Reshaping a nanobody against a regucalcin-like protein

The starting design was a nanobody of 123 residues that sat against a regucalcin-like protein from Marmotini, the ground squirrel tribe, mainly through its long CDR3 loop. The target sequence may represent just one domain. All structures and outcomes here came from computation, and no statement about binding rests on an experiment.

Target sequence: MGQVEWAAWLDRDKPHNRFNDGKVDTNGRFVAGTMPEASAPGMWEPGQGSLYTLFADRSVVRQLDQLGIHNGLDWSLDHRTLYHVDSLDYSVRAYDYDVQTGGLGSGRHC

Starting nanobody: QVQLVESGGGLAKPGGSLRLSCVATGTSSTFFAMGWYRQAPGKDRELVAEIIGRVFANYADSVKGRFTISRDDAKNAVYLQMSDLKSEDTAVYYCNILRLDDDDGRLGILLYWGQGTRVTVSS

Predicted starting complex, target first:
């Protein structure tokens, strides 16, 4: 069966969103962000992006919303913190990361 | 475009070995998961083995200890080493990969399937 199947359709209410960045954690979960395409050169509508986790069983969870433009995603060396860079509001946020579940806890500005 | 090229199937005797290969072409290697499914005549397709990221492997109970999945990022390839083959392993084996994609304003998590390679285990 040489074909393509949709497992999930994300951001259905936001037809101008695109994937921007993503990384796989140490347990095979894929963490990926969405963001709007520019509405005009150099202009982006704020609050349109989301962060999703895709799990091994193919389920997808929206972990965060109301994000701007993903420009960096990485874990601390012990994988207990996920760092997220938002280029639209020039912020770096750190989230507690549960290695056992892939869940995000409280976020904080750095 | 992502294309999957499967190889390595064929005829084997009980207790024998085969190595299945699947090479993904047409894009970068941002694949979330790569794996193998199989479908025997008259049965539903079932997961055999998958590897998520670089190191996280899952196996069907019926193949644990006999089959090993691995991936080679340099070749964009996933392999299934099949050992101690049994007649119940007879099936068409399908490569499967999962990636993020967008197309014309829709964001998707897409599954790509190969066309299959036949494995027959008989005396």
């Amino acid at each position: 069966m040489g074909q393509v199947e949709w497992a999930a359709w994300l951001d259905r209410d936001k037809p101008h969103n695109r994937f921007n960045d993503g990384k796989v954690d140490t347990n095979g979960r894929f963490v990926a962000g969405t963001m709007p395409e520019a509405s005009a050169p150099g202009m982006w509508e704020p609050g349109q992006g989301s962060l999703y986790t895709l799990f091994a069983d193919r389920s997808v969870v929206r972990q965060l919303d109301q994000l701007g433009i993903h420009n960096g995603l990485d874990w601390s060396l012990d994988h207990r913190t996920l760092y997220h860079v938002d280029s639209l509001d020039y912020s770096v946020r750190a989230y507690d990361y549960d290695v056992q579940t892939g869940g995000l806890g409280s976020g904080r500005h750095c | 475009q992502v294309q999957l090229v499967e190889s390595g199937g064929g005829l084997a005797k009980p207790g024998g070995s085969l190595r299945l290969s699947c090479v993904a072409t047409g894009t970068s290697s941002t694949f979330f998961a790569m794996g193998w499914y199989r479908q025997a005549p008259g049965k539903d397709r079932e997961l055999v083995a998958e590897i998520i990221g670089r190191v996280f492997a899952n196996y069907a109970d019926s193949v644990k200890g006999r089959f090993t999945i691995s991936r080679d990022d340099a070749k964009n390839a996933v392999y299934l080493q099949m050992s101690d083959l049994k007649s119940e392993d007879t099936a068409v084996y399908y490569c499967n990969i999962l990636r993020l994609d967008d197309d014309d304003g829709r964001l998707g998590i897409l599954l790509y399937w190969g066309q299959g390679t036949r494995v027959t285990v008989s005396s």

Residues are numbered sequentially along each chain, without an antibody numbering scheme. The nanobody's Leu107, Ile109, Leu111 and Trp113 formed backbone hydrogen bonds along the target's strands between Gln3 and Leu10, much as a neighboring strand would. Its Phe32, Leu98 and Leu100 covered a hydrophobic patch made of target Phe19, Phe30 and Leu54. In CDR2, Glu50 formed a salt bridge with target Arg58. Each new design was built on the best one so far, called the template, and compared with it.

The first design carried V55Y in CDR2 and L98I in CDR3. Val55 had no lasting contact, while Leu98 lay against target Leu54 and Arg58. Predicted affinity was essentially unchanged, and the template stayed. Tyr55 found no partner and Ile98 kept only Arg58, suggesting that the contact with Leu54 from this position was dispensable.

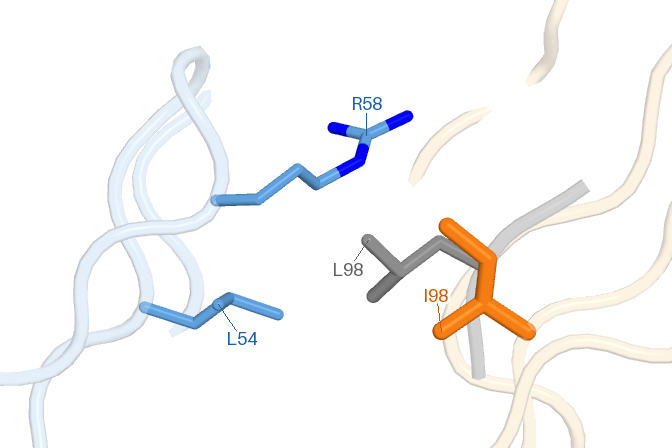
L98I beside target Leu54 and Arg58, with the old side chain gray, the new one orange and target residues blue. Throughout, dashed lines are the polar contacts of just the one model drawn; a bond that most other predictions lack is treated as absent in the text.

L100V and L111K came next, both in CDR3. Leu100 had rested on target Phe19 and Phe30, and Leu111 had paired its backbone with target Glu5. The design scored below the template. It had no reliable modelled pose, so the cause is uncertain: valine may have been too short for the aromatic patch, or lysine unwelcome near target Arg58.

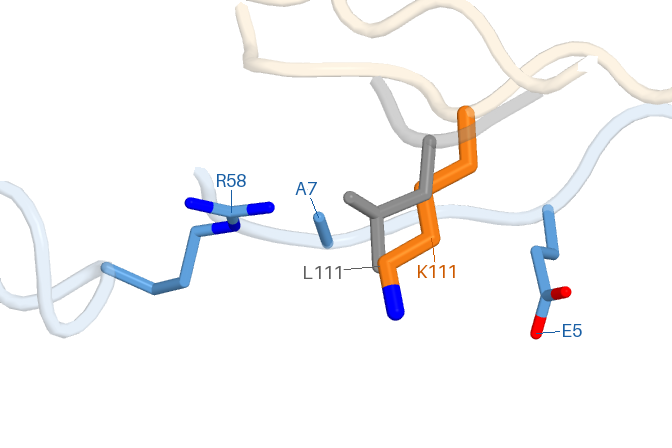
L111K with target Glu5, Ala7 and Arg58.

Another CDR3 pair was D104Q and R106W. Asp104 had no regular partner, whereas Arg106 lay on target Trp6 and Trp9. The predicted effect was neutral, and neither mutation was kept. Gln104 stayed free and Trp106 met the same two rings, which apparently accepted a long cationic side chain or an aromatic one equally well.

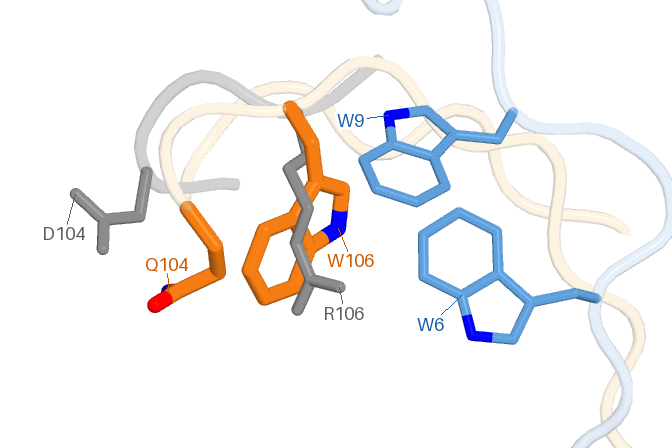
R106W and D104Q with target Trp6 and Trp9.

E50V and L107W altered the salt bridge to target Arg58 and a leucine surrounded by target Leu10, Asp11, Asn17, Arg18, Phe19 and Thr34. Predicted affinity was far lower. No dependable pose emerged. Losing the charge pair and forcing a large ring into a snug site are both plausible causes, and this design could not separate them.

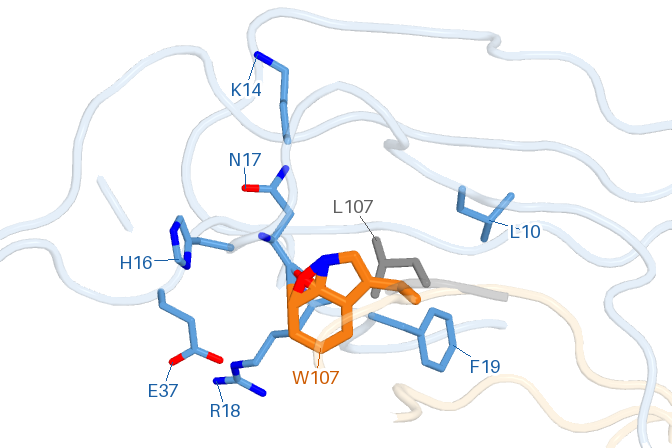
L107W among target Leu10, Asn17, Arg18 and Phe19.

The next design combined L98V, at the leucine on target Leu54 and Arg58, with G105R, at a CDR3 glycine that only grazed target Pro15. It scored above the template and replaced it. Val98 hardly reached its old partners, but Arg105 settled on Pro15. The nanobody's Leu111 gained target Arg58 and its Gln115 gained Met1, while Ile109 lost side-chain contact with Ala8. The benefit may have come from a small resettling of the whole loop.

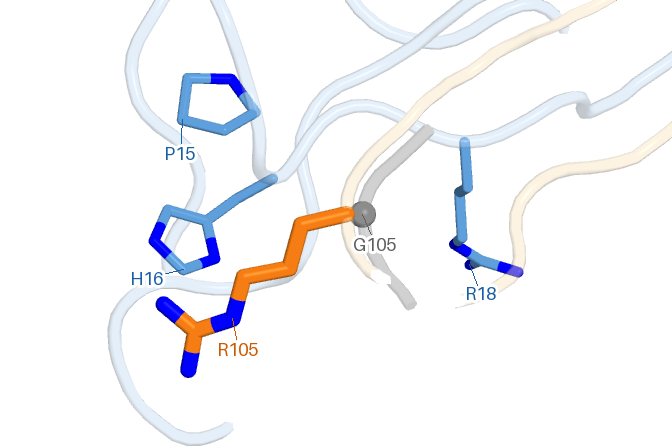
G105R near target Pro15, His16 and Arg18.

A33E, L107T and Y112I followed. Ala33 in CDR1 had brushed target Arg58, Leu107 had filled its site beside Phe19, and Tyr112 had leaned on target Val4. The design was inferior by the score. Glu33 formed a salt bridge with Arg58, but the one from Glu50 disappeared, so one charge pair merely replaced another. Ile112 kept Val4. Thr107 hydrogen-bonded to the backbone of target Asn17 but lost Asp11, Arg18 and Thr34, probably because it was too small to fill the site.

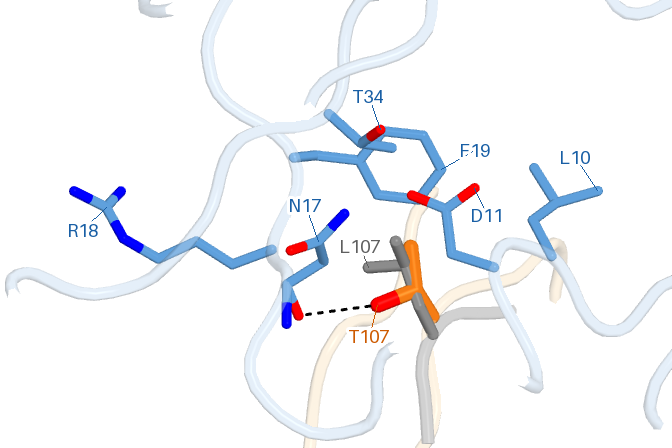
L107T among target Leu10, Asp11, Asn17, Arg18, Phe19 and Thr34.

L100T and I109L changed the leucine on target Phe19 and Phe30 and a CDR3 isoleucine that touched target Ala7, Leu10, Leu54 and Val60. This design was predicted to bind much more weakly. Thr100 reached only Phe19. Leu109 kept its backbone hydrogen bonds, but of those four side-chain partners only Leu54 remained. Thinner packing at two neighboring sites was the likely cost.

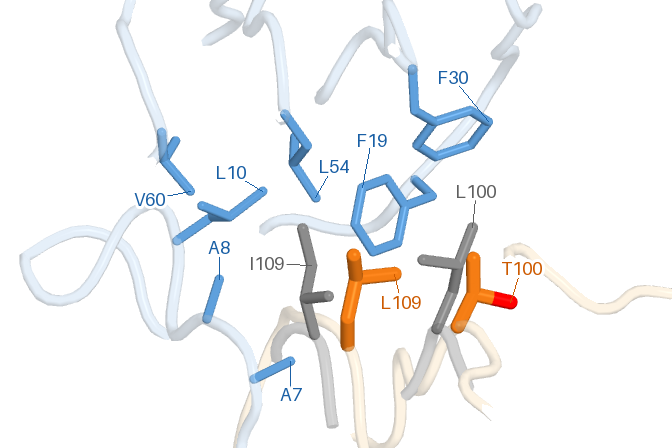
I109L and L100T with target Ala7, Leu10, Phe19, Phe30, Leu54 and Val60.

In the following design, F32I replaced a CDR1 ring lying on target Phe30, and D101Y replaced a CDR3 aspartate that scarcely met target Phe19. The predicted effect was positive, and both mutations entered the template. Ile32 still touched Phe30, while Tyr101 reached target Trp6. The added aromatic contact is a reasonable explanation, although neither mutation was tested alone.

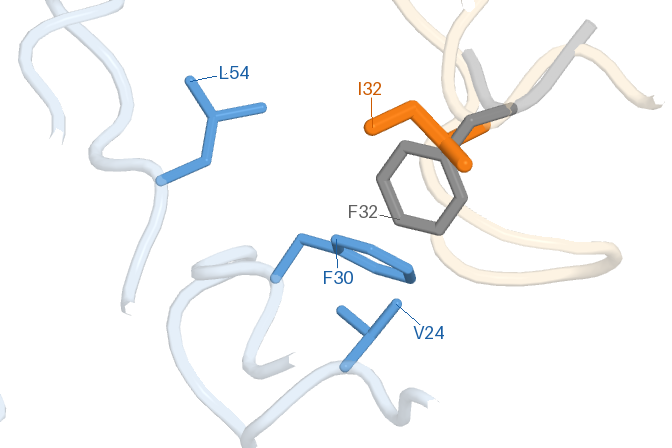
F32I with target Val24, Phe30 and Leu54.

L107F was then paired with G108S. Leu107 sat among target Leu10, Asn17, Arg18, Phe19 and Thr34, and Gly108 passed lightly by Trp6, Phe19 and their neighbors. The design scored far below the template. Phe107 kept most partners and Ser108 touched Trp6, but the nanobody's Leu100 lost Phe30, Tyr101 lost Trp6, and Asp102 lost a hydrogen bond to the Phe19 backbone. Extra bulk, or the loss of glycine's flexibility, may have displaced the adjoining part of CDR3.

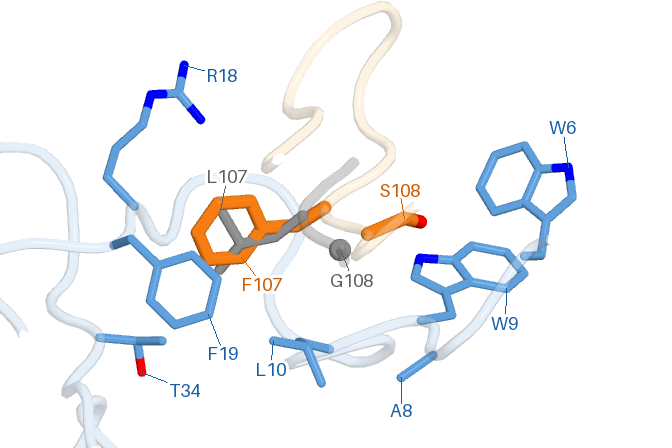
L107F and G108S with target Trp6, Leu10, Arg18, Phe19 and Thr34.

L100E and D102E placed two glutamates in CDR3. Leu100 had covered target Phe19 and Phe30, while Asp102 had a salt bridge to Arg18 and that hydrogen bond to Phe19. Predicted affinity was higher, making this the new template. Glu100 lay on both rings, suggesting that its methylene groups offered the reach that valine and threonine lacked. Glu102 kept the hydrogen bond and touched Arg18 without a salt bridge. Elsewhere Ile32 gained target Leu54 and Trp113 packed against Gln3, but Arg105 and Ile109 lost contacts, so the interface did not clearly explain the gain.

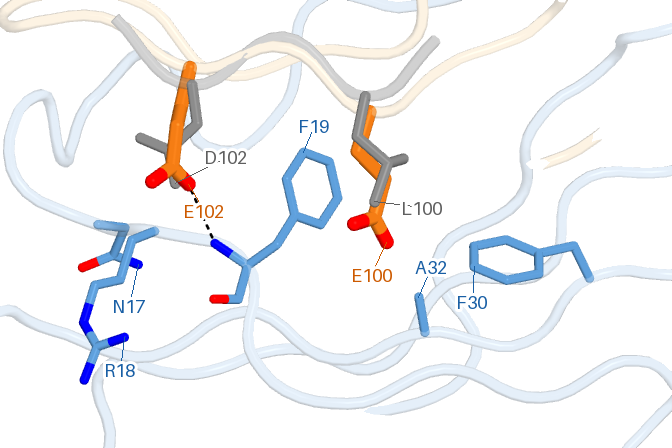
D102E and L100E with target Arg18, Phe19 and Phe30.

Next were I32S and E102W. Ile32 touched target Phe30 and Leu54, and Glu102 lay on Arg18 while bonding to the Phe19 backbone. The predicted effect was negative. Ser32 held only Phe30, and Trp102 packed against Arg18 and Phe19 without the hydrogen bond. A smaller hydrophobic footprint and the missing bond could each have contributed.

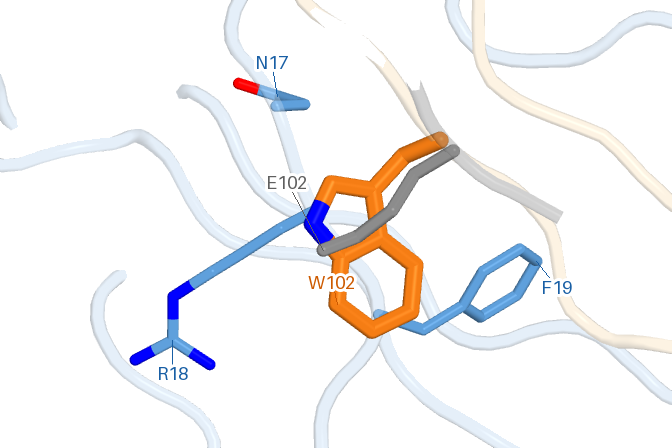
E102W with target Asn17, Arg18 and Phe19.

F31I changed a CDR1 residue with no persistent contact, and its companion L110V changed a CDR3 leucine on target Val4 and Trp6. The design scored level with the template, which remained in place. Ile31 stayed out of contact, and Val110 kept Trp6 but released Val4, a contact that seemed to matter little.

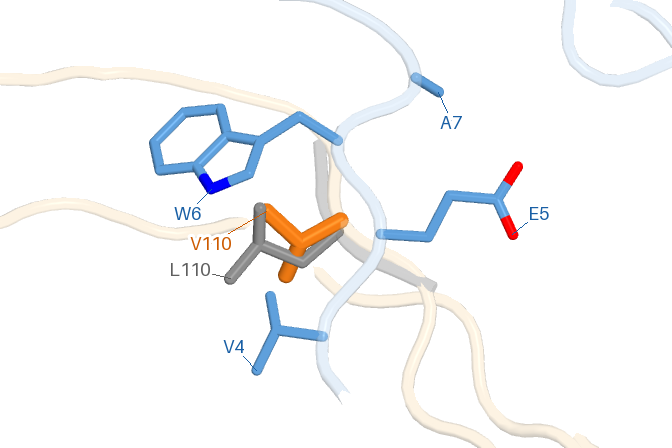
L110V beside target Val4, Glu5, Trp6 and Ala7.

L110V appeared again with V55D and D104R. Besides the leucine on target Val4 and Trp6, these replaced the unengaged Val55 and an aspartate skimming target Pro15 and His16. Predicted affinity hardly moved, and none was retained. Asp55 had no partner, Arg104 just brushed Pro15, and Val110 again held only Trp6. Charge at the two outlying positions apparently counted for little.

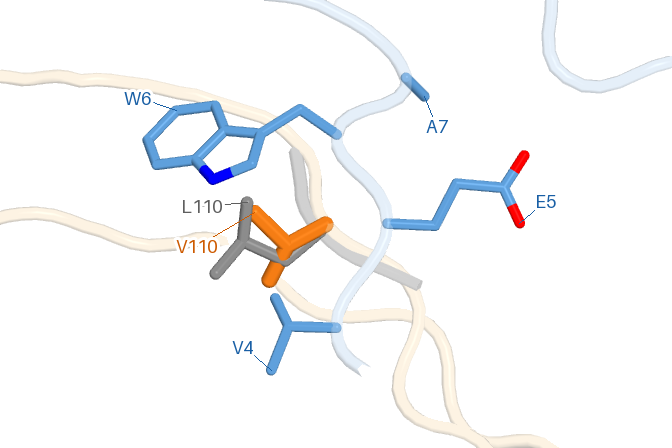
L110V with target Val4, Trp6 and their strand neighbors.

F56Y and I109L acted on a CDR2 ring lying over target Thr26, Asn27 and Gly28, and on the isoleucine now touching Ala7 and Leu54. The design was predicted to bind more weakly. Tyr56 preserved the ring's contacts. Leu109 traded packing on Ala7 for Phe19, while the nanobody's Ile32 lost Leu54 and Glu100 lost Phe30. Leucine's different branching may have unsettled the shared hydrophobic patch.

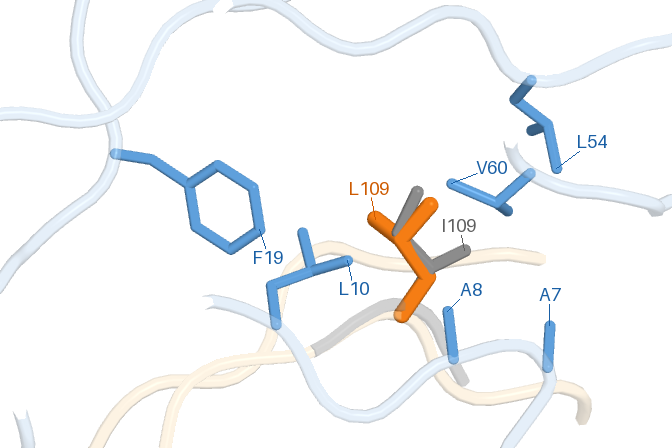
I109L with target Ala7, Phe19 and Leu54.

A33E was then combined with I109L, changing the alanine at the edge of target Arg58 and the isoleucine on Ala7 and Leu54. It proved inferior by the score. Once more Glu33 took over the salt bridge from Glu50, and Leu109 shifted toward Phe19 as Ile32 lost Leu54. A new hydrogen bond from the nanobody's Asn96 to Arg58 evidently did not compensate. All three designs with Leu109 had fallen behind, pointing to a preference for isoleucine, though each carried another mutation.

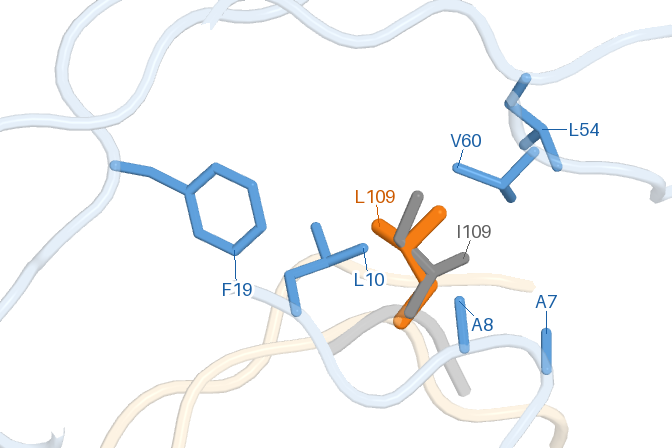
I109L among target Ala7, Leu10, Phe19, Leu54 and Val60.

I52V, V55D and N58R all fell in CDR2. Ile52 had touched target Val24 and Gly28, while Val55 and Asn58 had no stable partners. This design was predicted to bind more tightly and became the template. Val52 kept Val24, Asp55 remained free, and the nanobody's new Arg58 reached target Ala56. Its Asn96 also hydrogen-bonded to the target's own Arg58. Since V55D had appeared in a neutral design, the other two mutations were the likelier contributors.

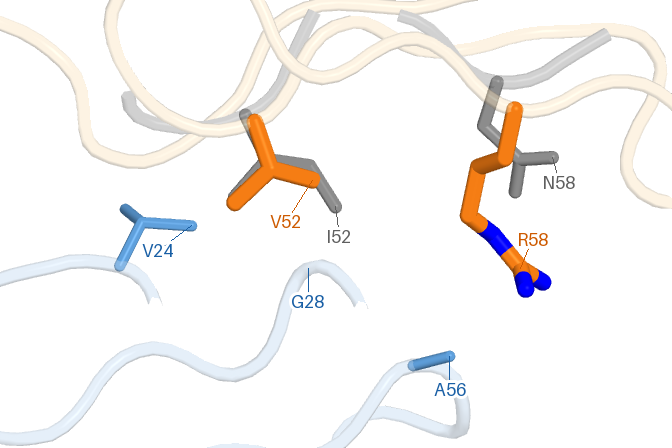
I52V and N58R with target Val24, Gly28 and Ala56.

R105I and L111M returned to CDR3. Arg105 by now only grazed target Trp9 and Pro15, while Leu111 paired with the Glu5 backbone and lay on Glu5, Ala7 and Arg58. The predicted effect was negligible, leaving the template as it was. Ile105 skimmed Pro15, and Met111 reproduced leucine's contacts, as might be expected of a similarly sized nonpolar chain.

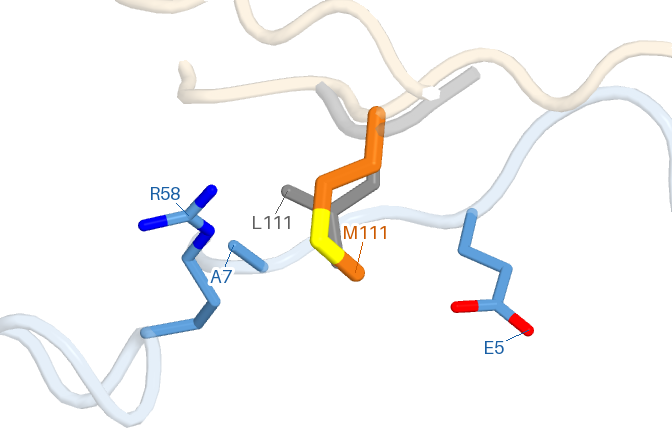
L111M with target Glu5, Ala7 and Arg58.

S28I, D103G and L110V changed a free CDR1 serine, a CDR3 aspartate faintly touching target Arg18, and the leucine on Trp6. The design scored about the same and was not adopted. Ile28 and Gly103 had no steady partners, and Val110 kept Trp6. The nanobody's Arg105 gained contacts with target Pro15 and His16, perhaps offsetting those that Asn96 and Leu111 lost with target Arg58.

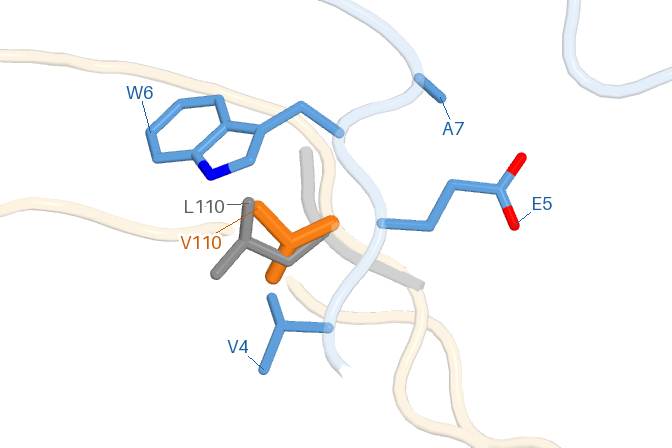
L110V next to target Val4, Glu5, Trp6 and Ala7.

The best design overall was the template carrying F32I, I52V, V55D, N58R, L98V, L100E, D101Y, D102E and G105R. Its predicted affinity was far higher than that of the start, and its interface was modelled with confidence.

Final nanobody: QVQLVESGGGLAKPGGSLRLSCVATGTSSTFIAMGWYRQAPGKDRELVAEIVGRDFARYADSVKGRFTISRDDAKNAVYLQMSDLKSEDTAVYYCNIVREYEDDRRLGILLYWGQGTRVTVSS

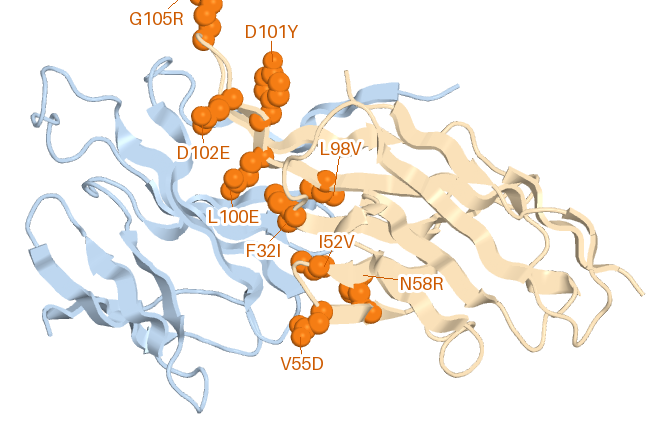
The final complex, with the target pale blue, the nanobody pale orange and side chains that differ from the start as orange spheres.

Against this target, the predictions favored a CDR3 that pairs its backbone with the stretch from Gln3 to Leu10, using nanobody positions 107, 109, 111 and 113. They favored leucine at 107, glycine at 108, isoleucine at 109, and leucine or methionine at 111. Over target Phe19, Phe30 and Leu54, they preferred a hydrophobic residue at 32 and a side chain with reach at 100, where glutamate served. The best design also set Tyr101 on target Trp6, Glu102 against the Phe19 backbone and Glu50 opposite target Arg58, with CDR2 extending to Val24 and Ala56. Positions 55, 104, 106 and 110 looked tolerant.

Although mutations always came in groups, the predictions argued against aromatic or small polar residues at 107, leucine at 109, short branched residues at 100, and a second acid at 33 competing for target Arg58.